# Editing a nanobody against an Actinomycetota exo-alpha-sialidase

The starting design was a 114-residue nanobody that the model could not place reliably on its target, an exo-alpha-sialidase from Actinomycetota. All structures and binding outcomes here were predicted, and none was checked by experiment.

Target sequence, possibly a single domain: MTRAFVGCDLGTVEIDLDDEEVVAVVDEPLERSPPPTVDLPLVVAADAHGSTVVAVVDRRPPLVVSHDGGATWREAGAGLPRGVDVAISPDHPDLVLFATEERLHLSRDGGRFWHALAVELPGIAAVSFVA

Starting nanobody: QVQLVESGGGLVQVGGSLRLSCVVSGSDIDLKFMGWYRQAPGKRREMVADIFMGDYTSYAGSVKGRFTISRDNAKKTSYLQMNNVKPEDTGVYYCRLIDGSRYWGQGTQVTVSS

In silico complex, binder last:
Amino acid sequence: MTRAFVGCDLGTVEIDLDDEEVVAVVDEPLERSPPPTVDLPLVVAADAHGSTVVAVVDRRPPLVVSHDGGATWREAGAGLPRGVDVAISPDHPDLVLFATEERLHLSRDGGRFWHALAVELPGIAAVSFVA
Amino acid sequence: QVQLVESGGGLVQVGGSLRLSCVVSGSDIDLKFMGWYRQAPGKRREMVADIFMGDYTSYAGSVKGRFTISRDNAKKTSYLQMNNVKPEDTGVYYCRLIDGSRYWGQGTQVTVSS
Repeated sequence: MTRAFVGCDLGTVEIDLDDEEVVAVVDEPLERSPPPTVDLPLVVAADAHGSTVVAVVDRRPPLVVSHDGGATWREAGAGLPRGVDVAISPDHPDLVLFATEERLHLSRDGGRFWHALAVELPGIAAVSFVA
Repeated sequence: QVQLVESGGGLVQVGGSLRLSCVVSGSDIDLKFMGWYRQAPGKRREMVADIFMGDYTSYAGSVKGRFTISRDNAKKTSYLQMNNVKPEDTGVYYCRLIDGSRYWGQGTQVTVSS
């Protein structure tokens, strides 16, 4: 069972990614580890696992992905709106969660294809696979 | 013991309206985190609407603008107002409460006919 945590105006919302359902809401801010440093312009947020780096950029498409530790990059998330954060699951690195201010988008294939979760949350500022 | 009982389901014509109710019983229950979910035959259960603290609401895209979730804390009841229903709204509708744990009702059938 894979859980994700969303920091937003409601506090921290816990989501079961197998069922894509809210399972808890607590009135505490989400604590985040410092993101990796990414040598690209307009970076809003980033996460890394092994040689894979995913970055949110303040343009469209809003995502770039590297599989060689940041040496080369491909655009990702065509058609998605501008984002605020991204996280890679440490236990299942093909799971990547991308957040806009009110929506969550999940990839199950390392950032190639994305779908939106049904729930909308107010003022999303952070996502994580670690509480 | 927390129990959730849905009511108000039944047969409704396309374009019609229906109001579902979910009464929550048990001591010291907090209705901050209520929701409505549905399941059509052969499909996974899907979120329809959630209501959170401060009356913040969230809706599935397929029902936005047609359905409204609300709650009445004094009556310990959550409501789903279904307007302009479509055949794809047919399914079993479940209410869900989160109060430390997730609690589910037994469901109420909604059938949309032309």

Numbering runs sequentially along each chain, without an antibody scheme. Every edit was on the nanobody, and each variant was built from and compared with the baseline, the best design up to that point.

## M53F and I98W

With M53F in CDR2 and I98W in CDR3, computed binding went down. Both edits enlarged a hydrophobic side chain into an aromatic one, but neither design had a dependable placement, so no contact could explain the drop.

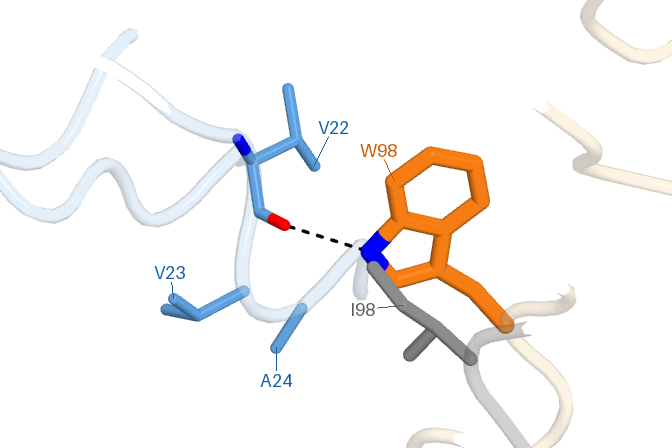
I98W near target V22, V23 and A24, with the old side chain in gray, the new one in orange and target residues in blue. Dashes in these pictures mark polar contacts in a single prediction; a bond that most other predictions lack is treated as absent in the text.

## Y59G and R102Q

The variant carrying Y59G in CDR2 and R102Q in CDR3 was predicted to bind more weakly. It shed a ring and a positive charge without finding a definite site, and the starting design remained the baseline.

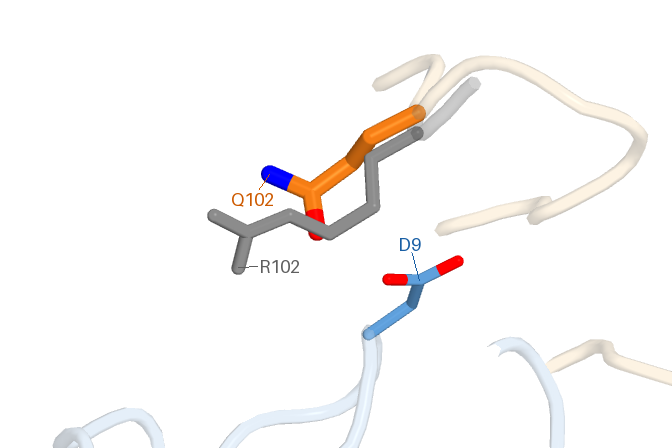
R102Q near target D9, with the old binder superimposed on the new pose.

## F52D, Y56K and R102E

Together, F52D, Y56K and R102E made binding less likely, by the model. Two CDR2 aromatics became charged and a CDR3 charge was reversed. Placement was uncertain before and after, leaving the cause open.

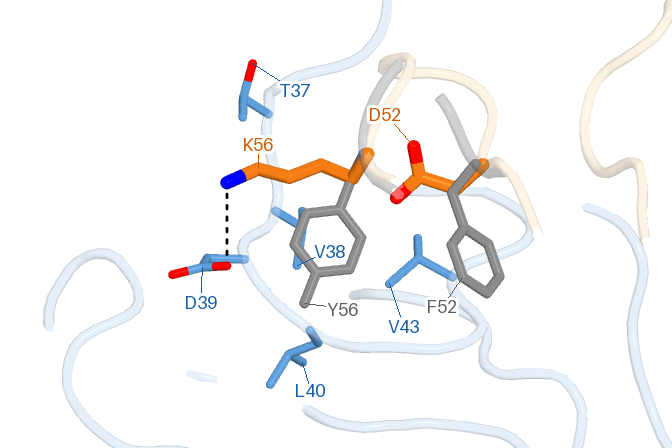
F52D and Y56K near target T37, V38, D39, L40 and V43, with the old binder superimposed on the new pose.

## M53R and D99S

M53R in CDR2 and D99S in CDR3 raised computed binding. The nanobody now had a defined position, with R53 forming a salt bridge to target loop residue D27. It also lay against target L10 and hydrogen-bonded to its backbone.

Arginine offers a charged, hydrogen-bonding tip that methionine lacks, which plausibly suited this spot. S99 made no lasting contact, although removing an acid could also have helped against this acidic target. The edits were not tested separately, and both were carried forward.

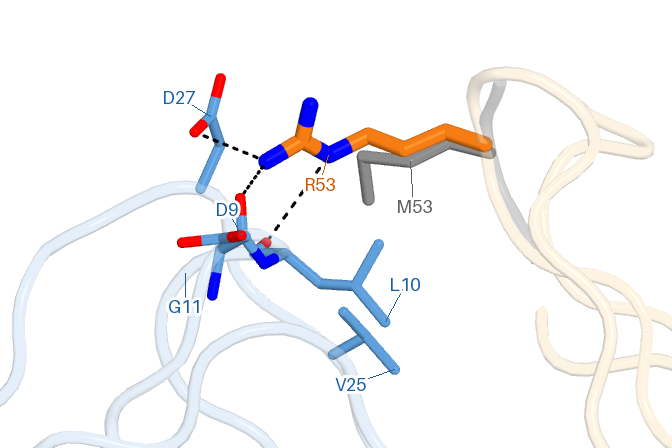
M53R with target D9, L10, G11, V25 and D27.

## F52T and S58N

After the CDR2 edits F52T and S58N, computed binding fell sharply. In the baseline, F52 rested on a hydrophobic patch of target L10, V22, V25 and L121, while S58 touched target E120 and hydrogen-bonded to its backbone. The variant could not be placed reliably. Threonine was probably too small and polar to cover that patch, though S58N may have contributed.

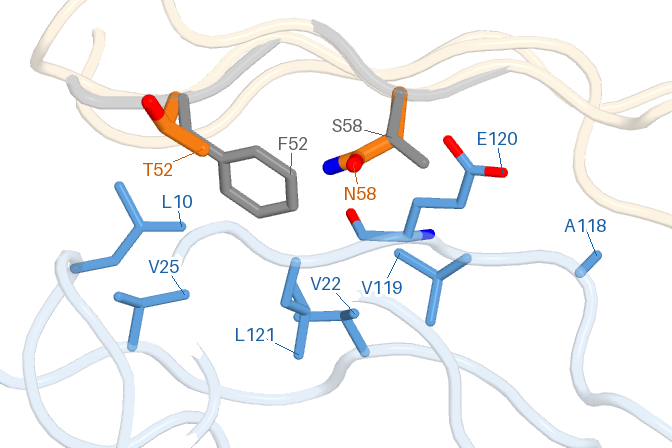
F52T and S58N overlaid on the earlier pose, near target L10, V22, V25, E120 and L121.

## Y56D and S58R

Pairing Y56D with S58R gave a variant predicted to bind much more weakly. The ring of Y56 in CDR2 had leaned on target loop residues L121 and P122, beside the contact between S58 and target E120. No clear binding mode survived. Aspartate would be a poor partner for those nonpolar residues, and arginine may have crowded the loop.

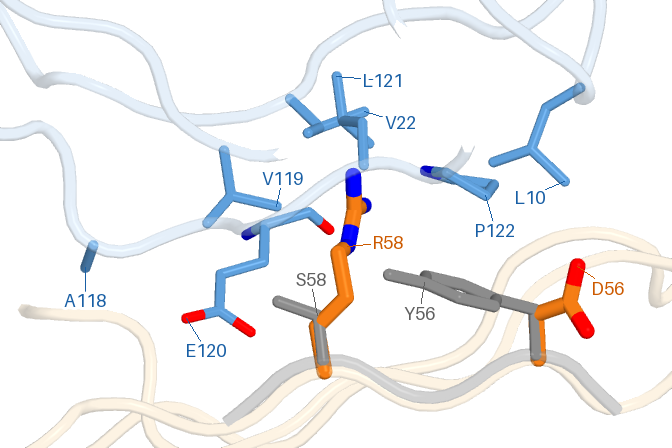
S58R and Y56D overlaid on the earlier pose, near target E120, L121 and P122.

## D50E and S58A

D50E and S58A, both in CDR2, left the nanobody far less likely to bind, by the model. D50 had only grazed target V22 and V119, and the variant had no settled position. A longer acid might have pushed charge against those valines, while alanine lacked serine's hydroxyl and offered little packing in return.

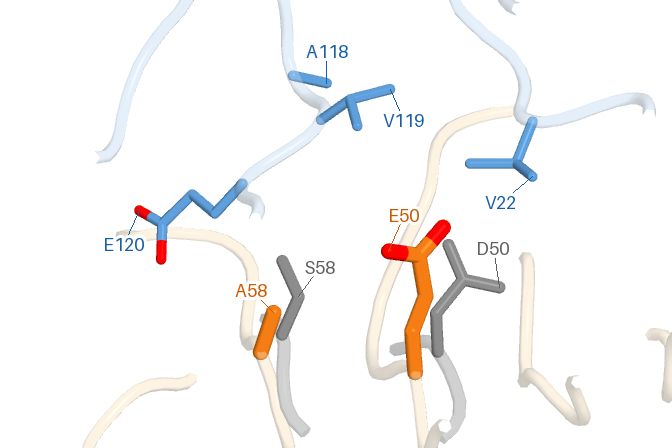
S58A and D50E with target V22, A118, V119 and E120.

## F33W and Y56D

With F33W in CDR1 and Y56D in CDR2, computed binding dropped steeply. F33 had contacted target V25, and Y56 target L121 and P122, but the new complex was too uncertain to read. A second loss involving Y56D cast suspicion on that edit, although tryptophan may also have been too bulky at position 33.

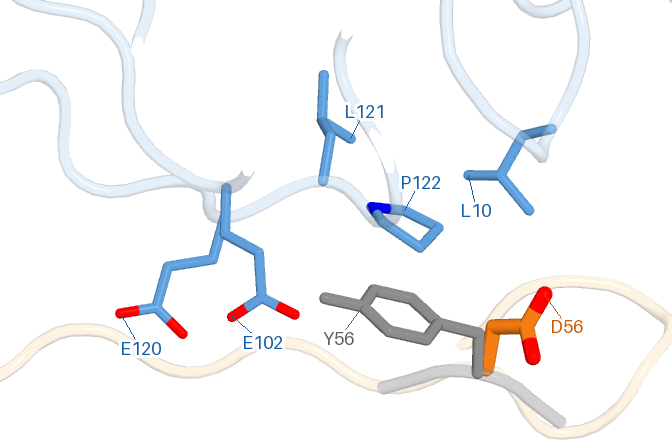
Y56D overlaid on the earlier pose, near target L10, E120, L121 and P122.

## R53E, S58H and R96K

The combination of R53E, S58H and R96K was predicted to bind far more weakly, and it lost its defined placement. R53E put an acid where the salt bridge to target D27 had been, so repulsion was a reasonable suspect. Histidine also brought a ring to the position facing target E120, while R96 in CDR3 had only brushed target V22. The baseline stayed at M53R plus D99S.

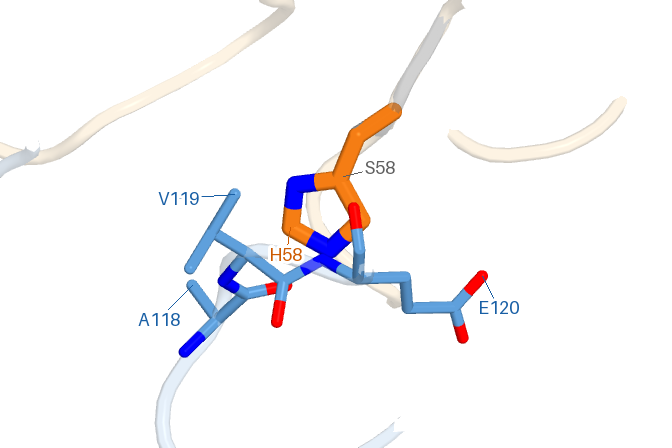
S58H overlaid on the earlier pose, near target A118, V119 and E120.

## F33L, S58L and G100R

F33L, S58L and G100R, one in each CDR, sent computed binding up by a large margin. L33 reached target strand residues V22 and V25, where phenylalanine had met only V25. L58 stayed against target E120 without serine's hydrogen bond, so that bond was evidently dispensable. R100 had no consistent partner.

The whole nanobody also shifted. Its K32 gained a hydrogen bond to the backbone of target V25, and its framework M47 moved from target V119 to E21. Binder R44 lost a hydrogen bond to the backbone of target D18, binder R45 lost a salt bridge to target E21, and binder D30 came near the like-charged target D27. The leucines may have allowed a better overall fit, but no single edit could be credited. All three entered the baseline.

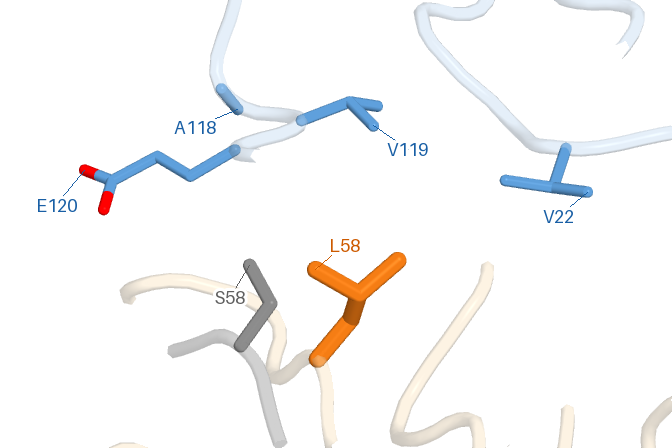
S58L with target V22, A118, V119 and E120.

## L33F and R102L

The reversion L33F, combined with R102L, made binding much less likely, by the model. L33 had contacted target V22 and V25, and R102 had lain on target V23, close to the positive target R3. Although that charge conflict was removed, the variant had no reliable orientation. The shifted interface may no longer have accommodated phenylalanine, or arginine's packing may have mattered.

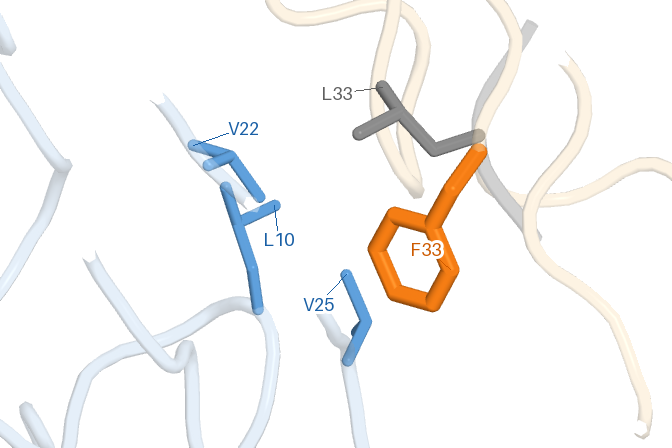
L33F overlaid on the earlier pose, near target L10, V22 and V25.

## I98Y and S101E

With I98Y and S101E in CDR3, the nanobody was predicted to bind more tightly. I98 had touched target V22, V23 and A24, whereas Y98 sat farther along the strand, on A24 and V25. E101 made no persistent contact, and binder K32 lost its hydrogen bond to the backbone of target V25. A flat ring may have covered the strand better, though the added charge could not be ruled out. Both edits were kept.

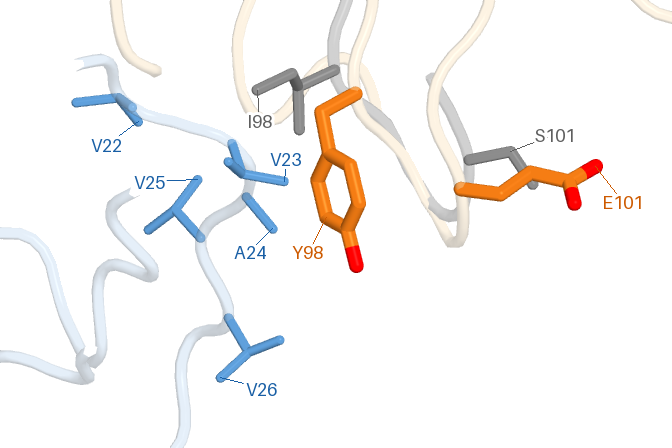
I98Y and S101E with target V22 through V26.

## D50G and R53K

D50G plus R53K brought computed binding down a long way. The nanobody adopted a different pose, in which neither new residue held on to the target. D50's light touch on target V22 was gone, as was R53's salt bridge to target D27. Lysine may have been unable to reproduce arginine's reach and geometry, or glycine may have loosened CDR2.

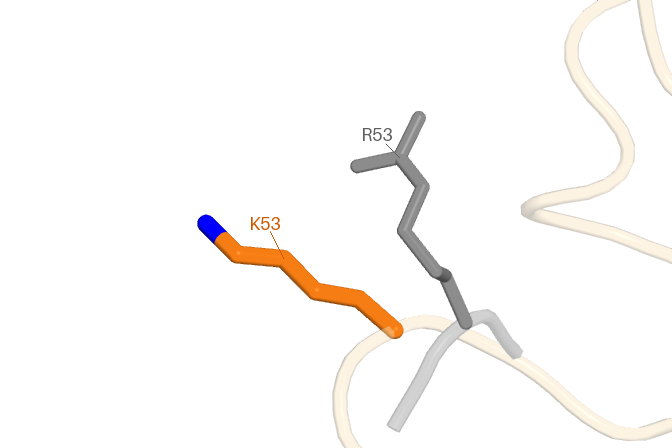
R53K with the old binder superimposed on the new pose and no target residue near enough to draw.

## F52H, Y56H and L58F

The CDR2 edits F52H, Y56H and L58F produced a variant predicted to bind much more weakly. F52 had covered target L10, V22 and V25. Y56 had touched target L10 and P122 and hydrogen-bonded to the backbone of target E120, while L58 had skimmed target V22, V119 and E120. No trustworthy placement remained. The histidines were probably too polar for this surface, and phenylalanine may have fitted poorly at 58.

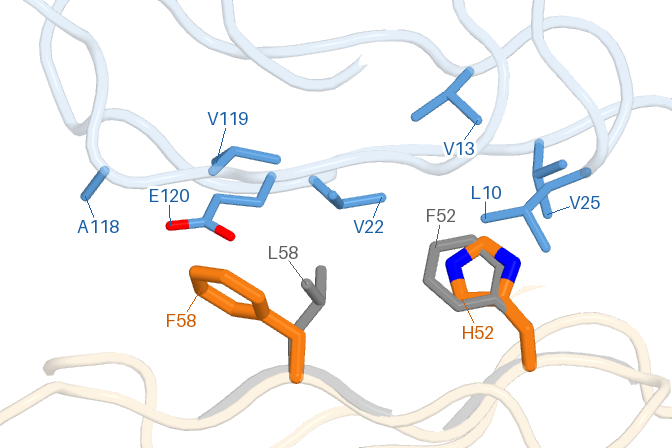
F52H and L58F overlaid on the earlier pose, near target L10, V22, V25, V119 and E120.

## K32R and L58M

Following K32R in CDR1 and L58M in CDR2, computed binding went down heavily. R32 kept lysine's contact with target V25 and added a hydrogen bond to its backbone. M58 settled against target V22, replacing leucine's faint contacts with target V22, V119 and E120. These contacts did not explain the loss.

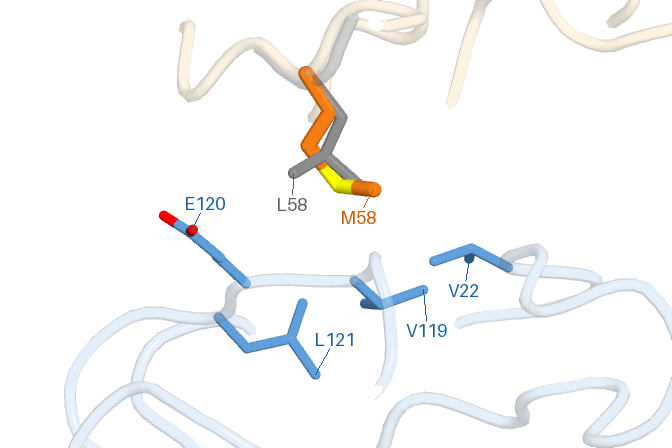
L58M with target V22, V119, E120 and L121.

## L33V, R53N and Y56W

A variant with L33V, R53N and Y56W was far less likely to bind, by the model, and had no well-defined position. Short, neutral asparagine could not replace R53's salt bridge to target D27. Tryptophan lacked the tyrosine hydroxyl that probably bonded to the backbone of target E120, and valine shortened a side chain already only just reaching target V22 and V25. Any of these could have contributed.

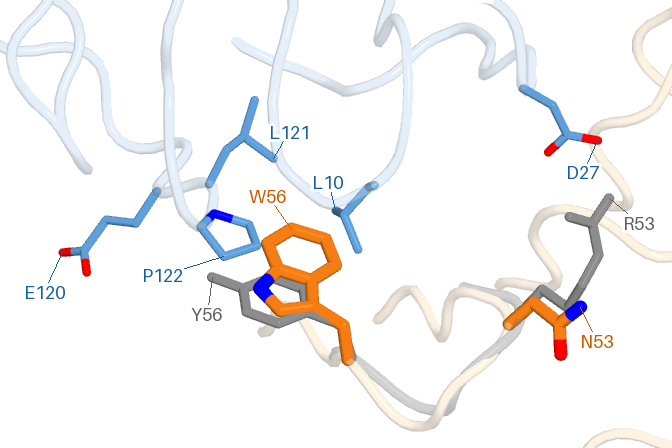
Y56W and R53N overlaid on the earlier pose, near target L10, D27, E120, L121 and P122.

## The resulting design and what the predictions favor

The best design carried F33L, M53R, S58L, I98Y, D99S, G100R and S101E. It had a confidently modelled interface and was predicted to bind far more tightly than the start.

Final nanobody: QVQLVESGGGLVQVGGSLRLSCVVSGSDIDLKLMGWYRQAPGKRREMVADIFRGDYTLYAGSVKGRFTISRDNAKKTSYLQMNNVKPEDTGVYYCRLYSRERYWGQGTQVTVSS

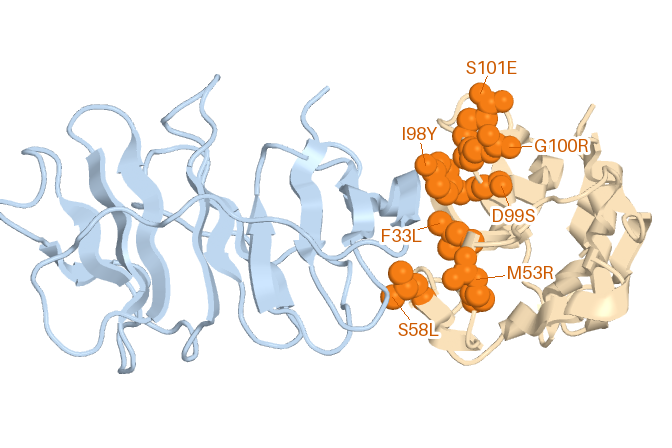
The final complex, with the target in pale blue, the binder in pale orange and side chains that differ from the start as orange spheres.

The predictions favored covering the target's hydrophobic V22 to V25 strand and nearby L10 and P122 with aromatics at binder F52, Y56 and Y98, helped by packing from K32. Polar contacts surrounded that patch: binder R53 paired with target D27, Y56 bonded to the backbone of target E120, and R96 to the backbone of target V22 and V23. Framework Y37 and M47 held target E21.

Leucine was the favored choice at binder positions 33 and 58, although both ended with only light contacts, and positions 99 to 101 had no steady role at the interface. Since edits always came in groups, the cautions are inferences. The predictions argued against small or polar replacements for F52, exchanging Y56, replacing R53 even with lysine, and putting bulky rings at 33 or 58.